Substitutions in a nanobody against Paenibacillus HPr

The target is the phosphocarrier protein HPr from Paenibacillus, modelled with this sequence: MRVHDITVPKHLNSLDLQELSRHASKFSSNVTIRYDQENSHQVEVDVKSLLGMLLMPIEEGTHITIVTKGSDEKEAIDSICDFFIN

The starting nanobody (VHH) is: QVQLVESGGGSVQAGGSLRLSCAASGSTSLVAIYGWFRQAPGKEREGVAALAVEARIRYYANSVKGRFTVSLDNAKNTVYLQMNSLKPEDTALYYCAAVWEFTDEPLSPASYDYWGQGTQVTVSA

Co-folded model of the target and the binder:
């Protein structure tokens, strides 16, 4: 299992989220994003689910945790983190 | 209609683990969200975890995050609650719930239309 905490550096529009979800789907590993909802509970979204990603209220400055688990988990987390940073 | 039957409750010492199951039957393809709730004696029923089926979103109360995991086996129509690092304050009657429409309050009991009868979890010090 690989875990990486990041503060979202810029707003991601629906096209960005579609590309991220499509990109994550290339990996066999599970790819999830965790964040705390304003009502003080934790939410976990499967990045491979476009519907879940579009419902996620991710904005610049949101603290998220990226989690990957599987045979290609290292490649997956590096690739997903690069998408957010670059 | 959706019928929900919980199982897997029991007694365990603090730090132990239990896995609750909720077997769903009936119009299960219509379920948008499954929820897990608990109620201790003299307290209000509270949301523990929830799973939005199509969107694959999982929700956790702050009191259980990092310790509990909700999951669904679609082939068996069975929702699970894996409870790790159990504490005495987790002692309660645990209920499975379901609703056909998406809600932005998945940990509120008022959001759910279908309920199981509950399974008891007791955590001793």
């Amino acid at each position: 299992m690989r875990v990486h905490d990041i503060t979202v550096p810029k707003h991601l529009n629906s096209l960005d989220l579609q590309e991220l979800s499509r990109h994550a789907s290339k990996f066999s590993s599970n790819v999830t994003i965790r964040y705390d909802q304003e009502n003080s509970h934790q939410v976990e979204v499967d990045v491979k689910s476009l519907l879940g990603m579009l419902l996620m209220p991710i904005e610049e400055g949101t603290h998220i945790t990226i989690v990957t688990k599987g045979s290609d988990e290292k490649e997956a987390i590096d690739s997903i983190c690069d998408f957010f940073i670059n | 209609q959706v019928q929900l039957v919980e199982s897997g409750g029991g007694s365990v010492q603090a730090g132990g683990s239990l896995r609750l199951s909720c077997a769903a039957s009936g119009s299960t393809s219509l379920v948008a969200i499954y929820g897990w709730f608990r109620q201790a004696p003299g307290k209000e029923r509270e949301g523990v975890a929830a799973l939005a089926v199509e969107a694959r979103i999982r929700y956790y109360a702050n009191s259980v995050k990092g310790r509990f995991t909700v999951s669904l086996d679609n082939a068996k129509n069975t929702v699970y609650l894996q409870m790790n690092s159990l504490k005495p304050e987790d002692t309660a009657l645990y209920y499975c719930a379901a609703v056909w429409e998406f809600t932005d309050e998945p940990l509120s009991p008022a959001s759910y239309d279908y309920w199981g009868q509950g399974t008891q979890v007791t955590v001793s010090a």

Residues are numbered sequentially along each chain, not by an antibody scheme. The site on HPr runs from Asp36 to Asp46, mostly in strands, and continues through a loop at Ser49 to a helical patch at Leu51, Gly52 and Leu55. The nanobody's CDR2 and adjoining framework lie along the strand region, while CDR3 reaches target His41 and Leu55. All structures here are computed, and every effect on binding is a judgment from a model's assessment of the interface, not a measurement. Each design changes the baseline, meaning the best design so far.

The first design is L107K, in CDR3, where the binder's Leu107 rests against target His41. With L107K, the binder is predicted to grip the target far worse. The model cannot place it with confidence, so there are no reliable new contacts to read. A plausible reason is that a flexible, charged lysine makes a poor replacement for nonpolar surface beside the histidine ring. The starting sequence remains the baseline.

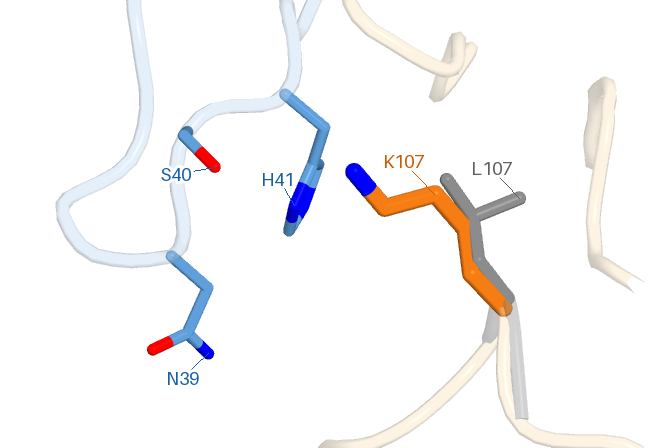
L107K laid onto the earlier design's pose, with the old side chain in gray, the new one in orange and target Asn39, Ser40 and His41 in blue. These views use one predicted model apiece and draw its polar contacts as dashes; the text counts only contacts that most of the models share.

V99T swaps a methyl group for a hydroxyl at CDR3's Val99, which has no steady contact with HPr. It would seem that V99T leaves predicted affinity about where it was. Threonine makes no lasting contact either, though binder Asn62 gains a backbone hydrogen bond with target Ser40. The similar shapes of valine and threonine may explain the tolerance. The substitution is not kept.

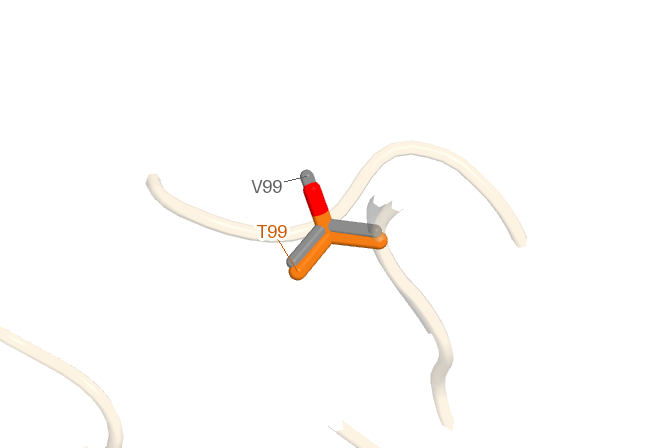
V99T, with no target residue near enough to be drawn.

W100F puts a smaller aromatic ring in place of CDR3's Trp100, another residue without a consistent target contact. In this model, W100F appears to leave the binder better at binding the target. Phe100 does not engage HPr either, so the contacts do not explain the gain, although an effect on loop shape is possible. W100F joins the baseline.

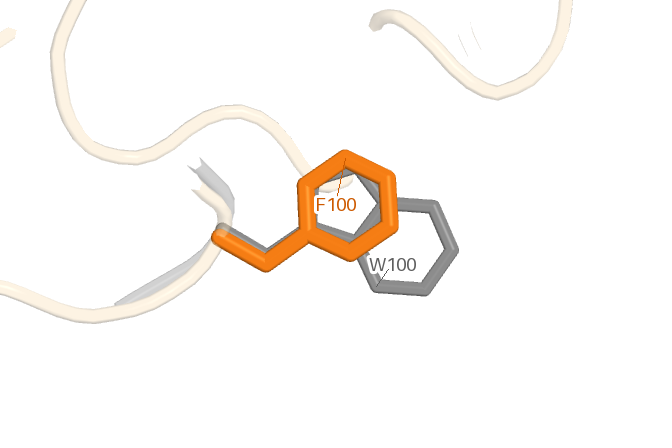
W100F, with no target residue within drawing range.

L107N replaces the binder leucine that lies against target His41 with a polar amide of similar size. With L107N, the binder is expected to hold the target less well. Asn107 still meets His41, and binder Asn62 gains contact and a backbone hydrogen bond with target Ser40, but the salt bridge from binder Arg58 to target Glu44 is lost. Taken with the lysine result, this suggests that position 107 prefers a nonpolar side chain. The baseline is unchanged.

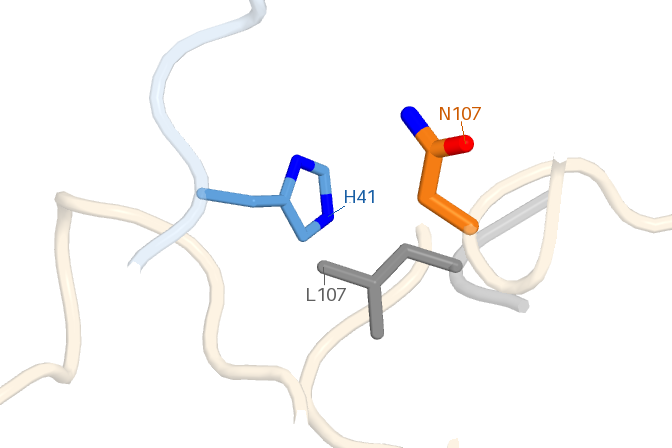
L107N beside target His41.

R58D reverses the charge of CDR2's Arg58, which holds target Glu44 through both a salt bridge and a hydrogen bond between backbones. It would seem that R58D leaves predicted affinity far lower. The model finds no dependable binding arrangement. Aspartate would put a negative charge next to the glutamate, probably turning attraction into repulsion just where the two backbones pair. Arg58 stays.

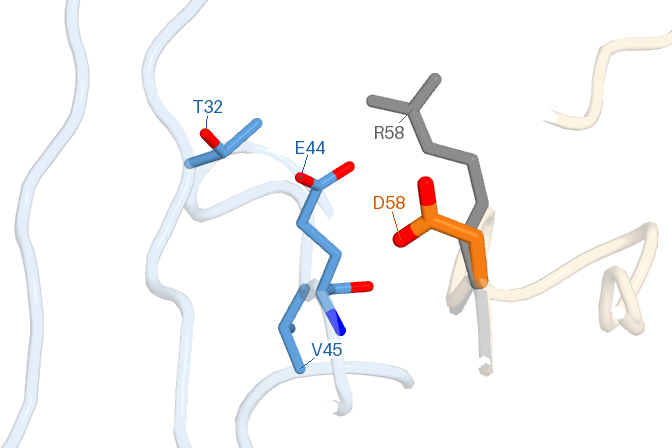
R58D laid onto the earlier design's pose, with target Thr32, Glu44 and Val45.

L107F brings an aromatic ring to the spot where binder Leu107 touches target His41. In this model, L107F appears to make the nanobody a better binder. Phe107 keeps the same partner, and its broad, flat ring may cover the histidine more fully than leucine does. A preference for nonpolar surface would also account for lysine and asparagine faring poorly. The baseline is now W100F+L107F.

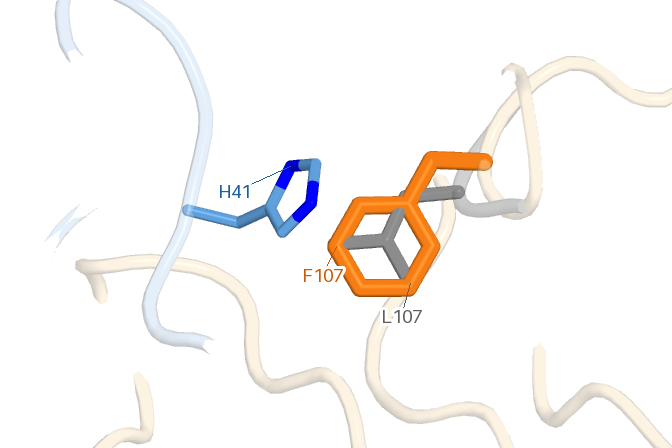
L107F beside target His41.

A55L enlarges CDR2's Ala55, which sits against target Leu51 and hydrogen bonds through its backbone to target Ser49. With A55L, the modelled grip on the target is worse. The new leucine keeps both interactions and also reaches the target's Leu55, but binder Glu54 loses its contact with target Leu51. The extra bulk may displace its neighbor, so an added hydrophobic contact need not be a net gain. The substitution is dropped.

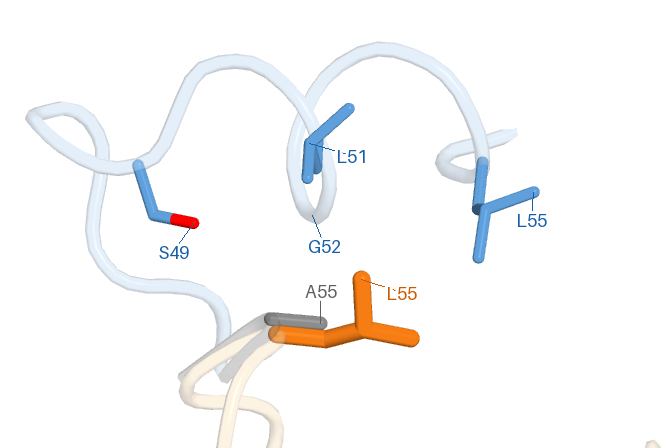
A55L with target Ser49, Leu51, Gly52 and Leu55.

D113A removes the negative charge of CDR3's Asp113, which has no regular partner on HPr. It would seem that D113A leaves computed affinity higher. Ala113 has no such partner either, so the contacts offer no explanation. Less negative charge might suit a site bearing Asp36, Glu44 and Asp46, or the loop might settle differently, but both ideas are guesses. The baseline becomes W100F+L107F+D113A.

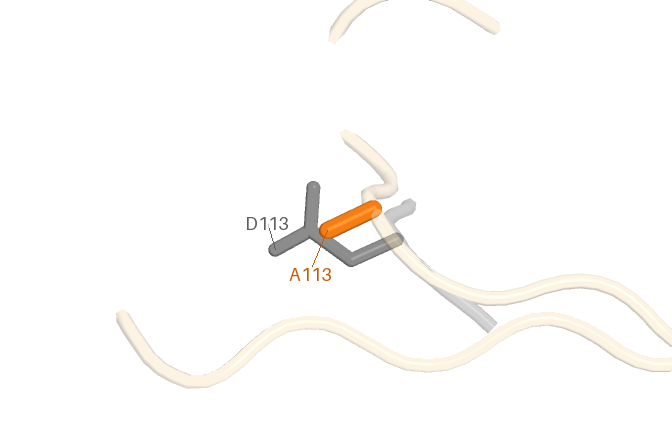
D113A, with no target residue close enough to appear.

I57N makes a polar residue of CDR2's Ile57, which in the current baseline nestles against target Gly52 and Met56. In this model, I57N appears to leave the binder worse at binding the target. Asn57 only grazes target Val43, Glu44, Val45, Gly52 and Leu55, and binder Arg56 loses its backbone hydrogen bond and close packing with target Asp46. This largely nonpolar patch probably offers an amide little in return for shedding its water. Ile57 is retained.

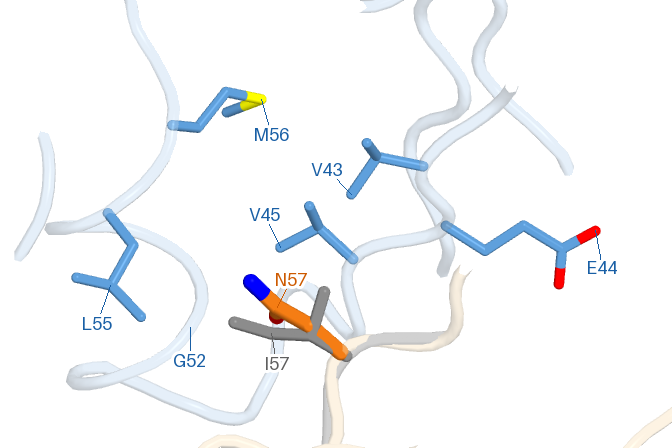
I57N with target Val43, Glu44, Val45, Gly52, Leu55 and Met56.

V99I adds a carbon to the binder's Val99, still without a steady hold on HPr. With V99I, the binder is predicted to grip the target about the same. Ile99 also finds no lasting partner, while binder Arg56 gains a hydrogen bond to the backbone of target Lys48. As with threonine, a modest change that preserves the branched shape seems to be tolerated. The baseline keeps valine.

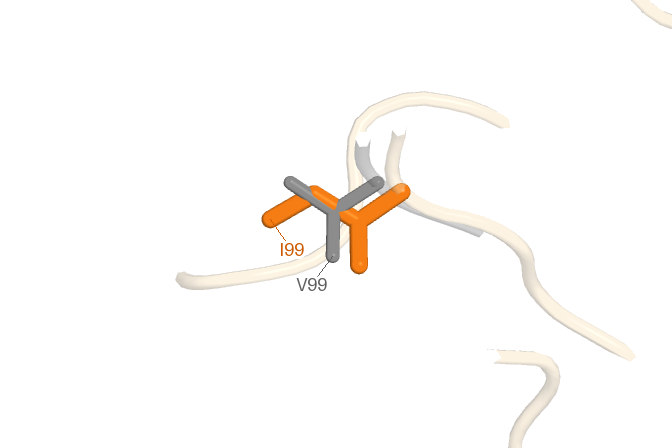
V99I, with no target residue near enough to be shown.

E54Y places a large aromatic side chain at CDR2's Glu54, which leans on target Leu51. It would seem that E54Y leaves predicted affinity much lower. Tyr54 makes only glancing contact with target Ser49 and Leu51, and binder Ile57 trades target Met56 for Val45 and Leu55. Although tyrosine might look a natural partner for leucine, the ring may fit badly here and shift the loop. Glu54 stays.

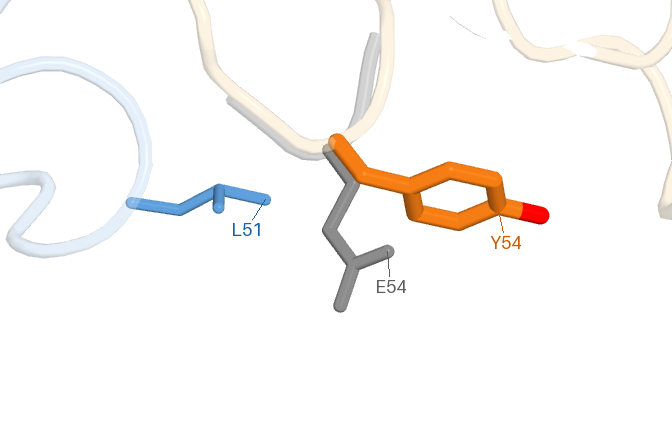
E54Y beside target Leu51.

R56Y changes CDR2's Arg56, which lies against target Asp46 and Ser49 and forms both a salt bridge and a backbone-to-backbone hydrogen bond with Asp46. In this model, R56Y appears to weaken binding. Tyr56 merely brushes target Glu44, and binder Ala55 loses its hydrogen bond to target Ser49. A neutral ring cannot replace the charge pairing, which likely helps hold this stretch of CDR2 in place. The design is set aside.

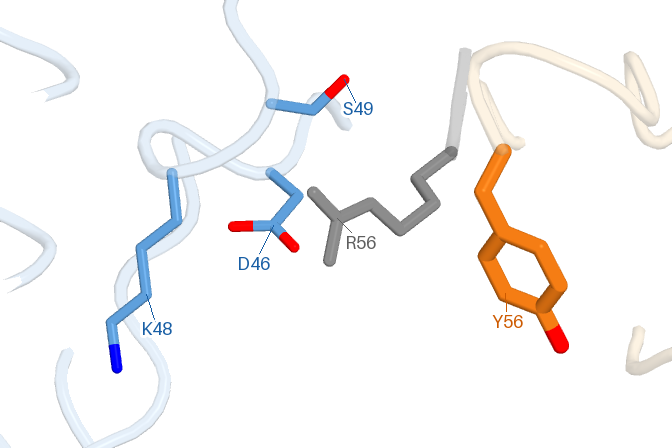
R56Y with target Asp46, Lys48 and Ser49.

R56G removes the same binder side chain altogether from its place against target Asp46 and Ser49. With R56G, the predicted grip is far worse. Gly56 has only faint contact with target Glu44, Val45 and Asp46, and the backbone hydrogen bond disappears along with the salt bridge. Glycine gives up charge and contact surface while adding flexibility, which may be why it costs more than tyrosine. The baseline stands.

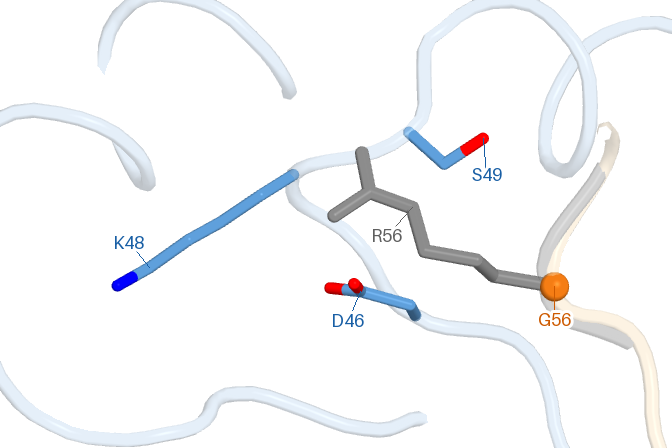
R56G with target Asp46, Lys48 and Ser49.

R56W puts the largest aromatic side chain where binder Arg56 meets target Asp46 and Ser49. It would seem that R56W leaves modelled affinity lower. Trp56 keeps contact with Ser49 but none of the interactions with Asp46. Across tyrosine, glycine and tryptophan, the likely lesson is that bulk offers partial compensation, while arginine's pairing with the aspartate is hard to replace. Arg56 is kept.

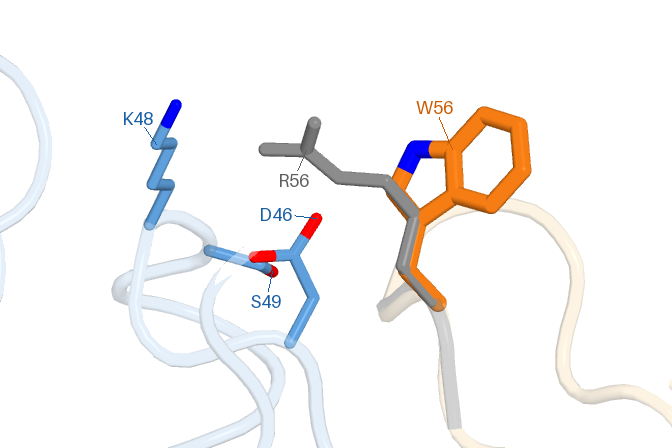
R56W with target Asp46, Lys48 and Ser49.

F102K introduces a charge at CDR3's Phe102, whose ring rests on target Leu55. In this model, F102K appears to leave the nanobody a poorer binder. Lys102 has no stable target contact. Binder Arg56 loses its backbone hydrogen bond and packing with target Asp46, and binder Ile57 moves from target Met56 to Val45 and Leu55. The target leucine presumably needs a hydrophobic partner, and losing one seems to disturb CDR2 as well. Phe102 remains.

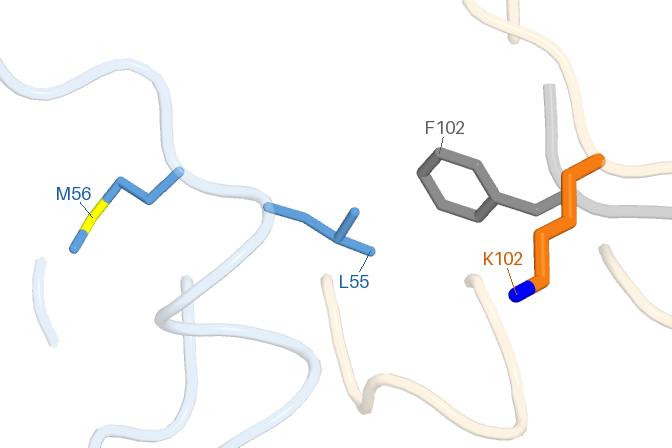
F102K with target Leu55 and Met56.

A55G removes the methyl group from binder Ala55, the residue that touches target Leu51 and bonds through its backbone to target Ser49. With A55G, the binder is expected to grip the target worse. Gly55 keeps the hydrogen bond but loses Leu51, and binder Arg56 loses its backbone bond to target Asp46 and its contact with Ser49. New contacts from binder Ile57 to target Leu55 and from binder Tyr59 to target Met56 apparently do not compensate. Since leucine also does worse, alanine may be just large enough to reach the helix without crowding it. The substitution is not carried forward.

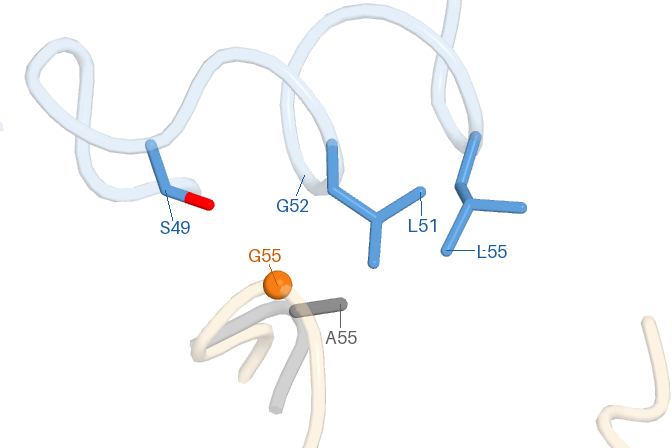
A55G with target Ser49, Leu51, Gly52 and Leu55.

The best design overall is W100F+L107F+D113A, which has a confidently modelled interface and is predicted to bind far better than the starting nanobody. Its sequence is: QVQLVESGGGSVQAGGSLRLSCAASGSTSLVAIYGWFRQAPGKEREGVAALAVEARIRYYANSVKGRFTVSLDNAKNTVYLQMNSLKPEDTALYYCAAVFEFTDEPFSPASYAYWGQGTQVTVSA

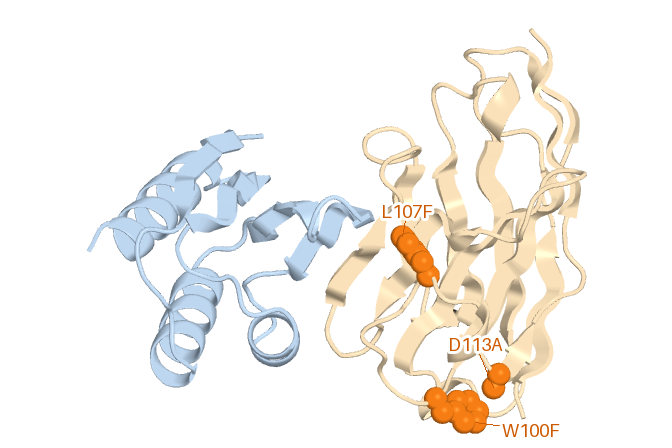
The whole final complex, with the target in pale blue, the binder in pale orange and the side chains of W100F+L107F+D113A as orange spheres.

The predictions favor a binder that pairs its backbone with HPr's strand and meets the acidic residues there with positive charges. Binder Arg56, Arg58 and Tyr60 form backbone hydrogen bonds with target Asp46, Glu44 and Gln42 respectively, and both arginines add salt bridges. Binder Lys65 pairs with target Asp36, Tyr59 lies against target His41 and Val43, and Asn62 bonds to the backbone of target Asn39, though no substitution tests these or Tyr60.

Around that core, the model prefers a close fit: alanine at binder position 55 and the original glutamate at 54 against target Leu51, hydrophobic Ile57 against target Gly52 and Met56, Phe102 on target Leu55, and a nonpolar residue at 107 on target His41, with phenylalanine the best of those tried. Binder Phe100 and Ala113 are favored without steady contact, while position 99 tolerates threonine or isoleucine. The changes to avoid, on these predictions, are an acidic residue at 58, loss of the arginine at 56, polar or charged replacements at 57, 102 or 107, tyrosine at 54, and either enlarging or trimming the alanine at 55.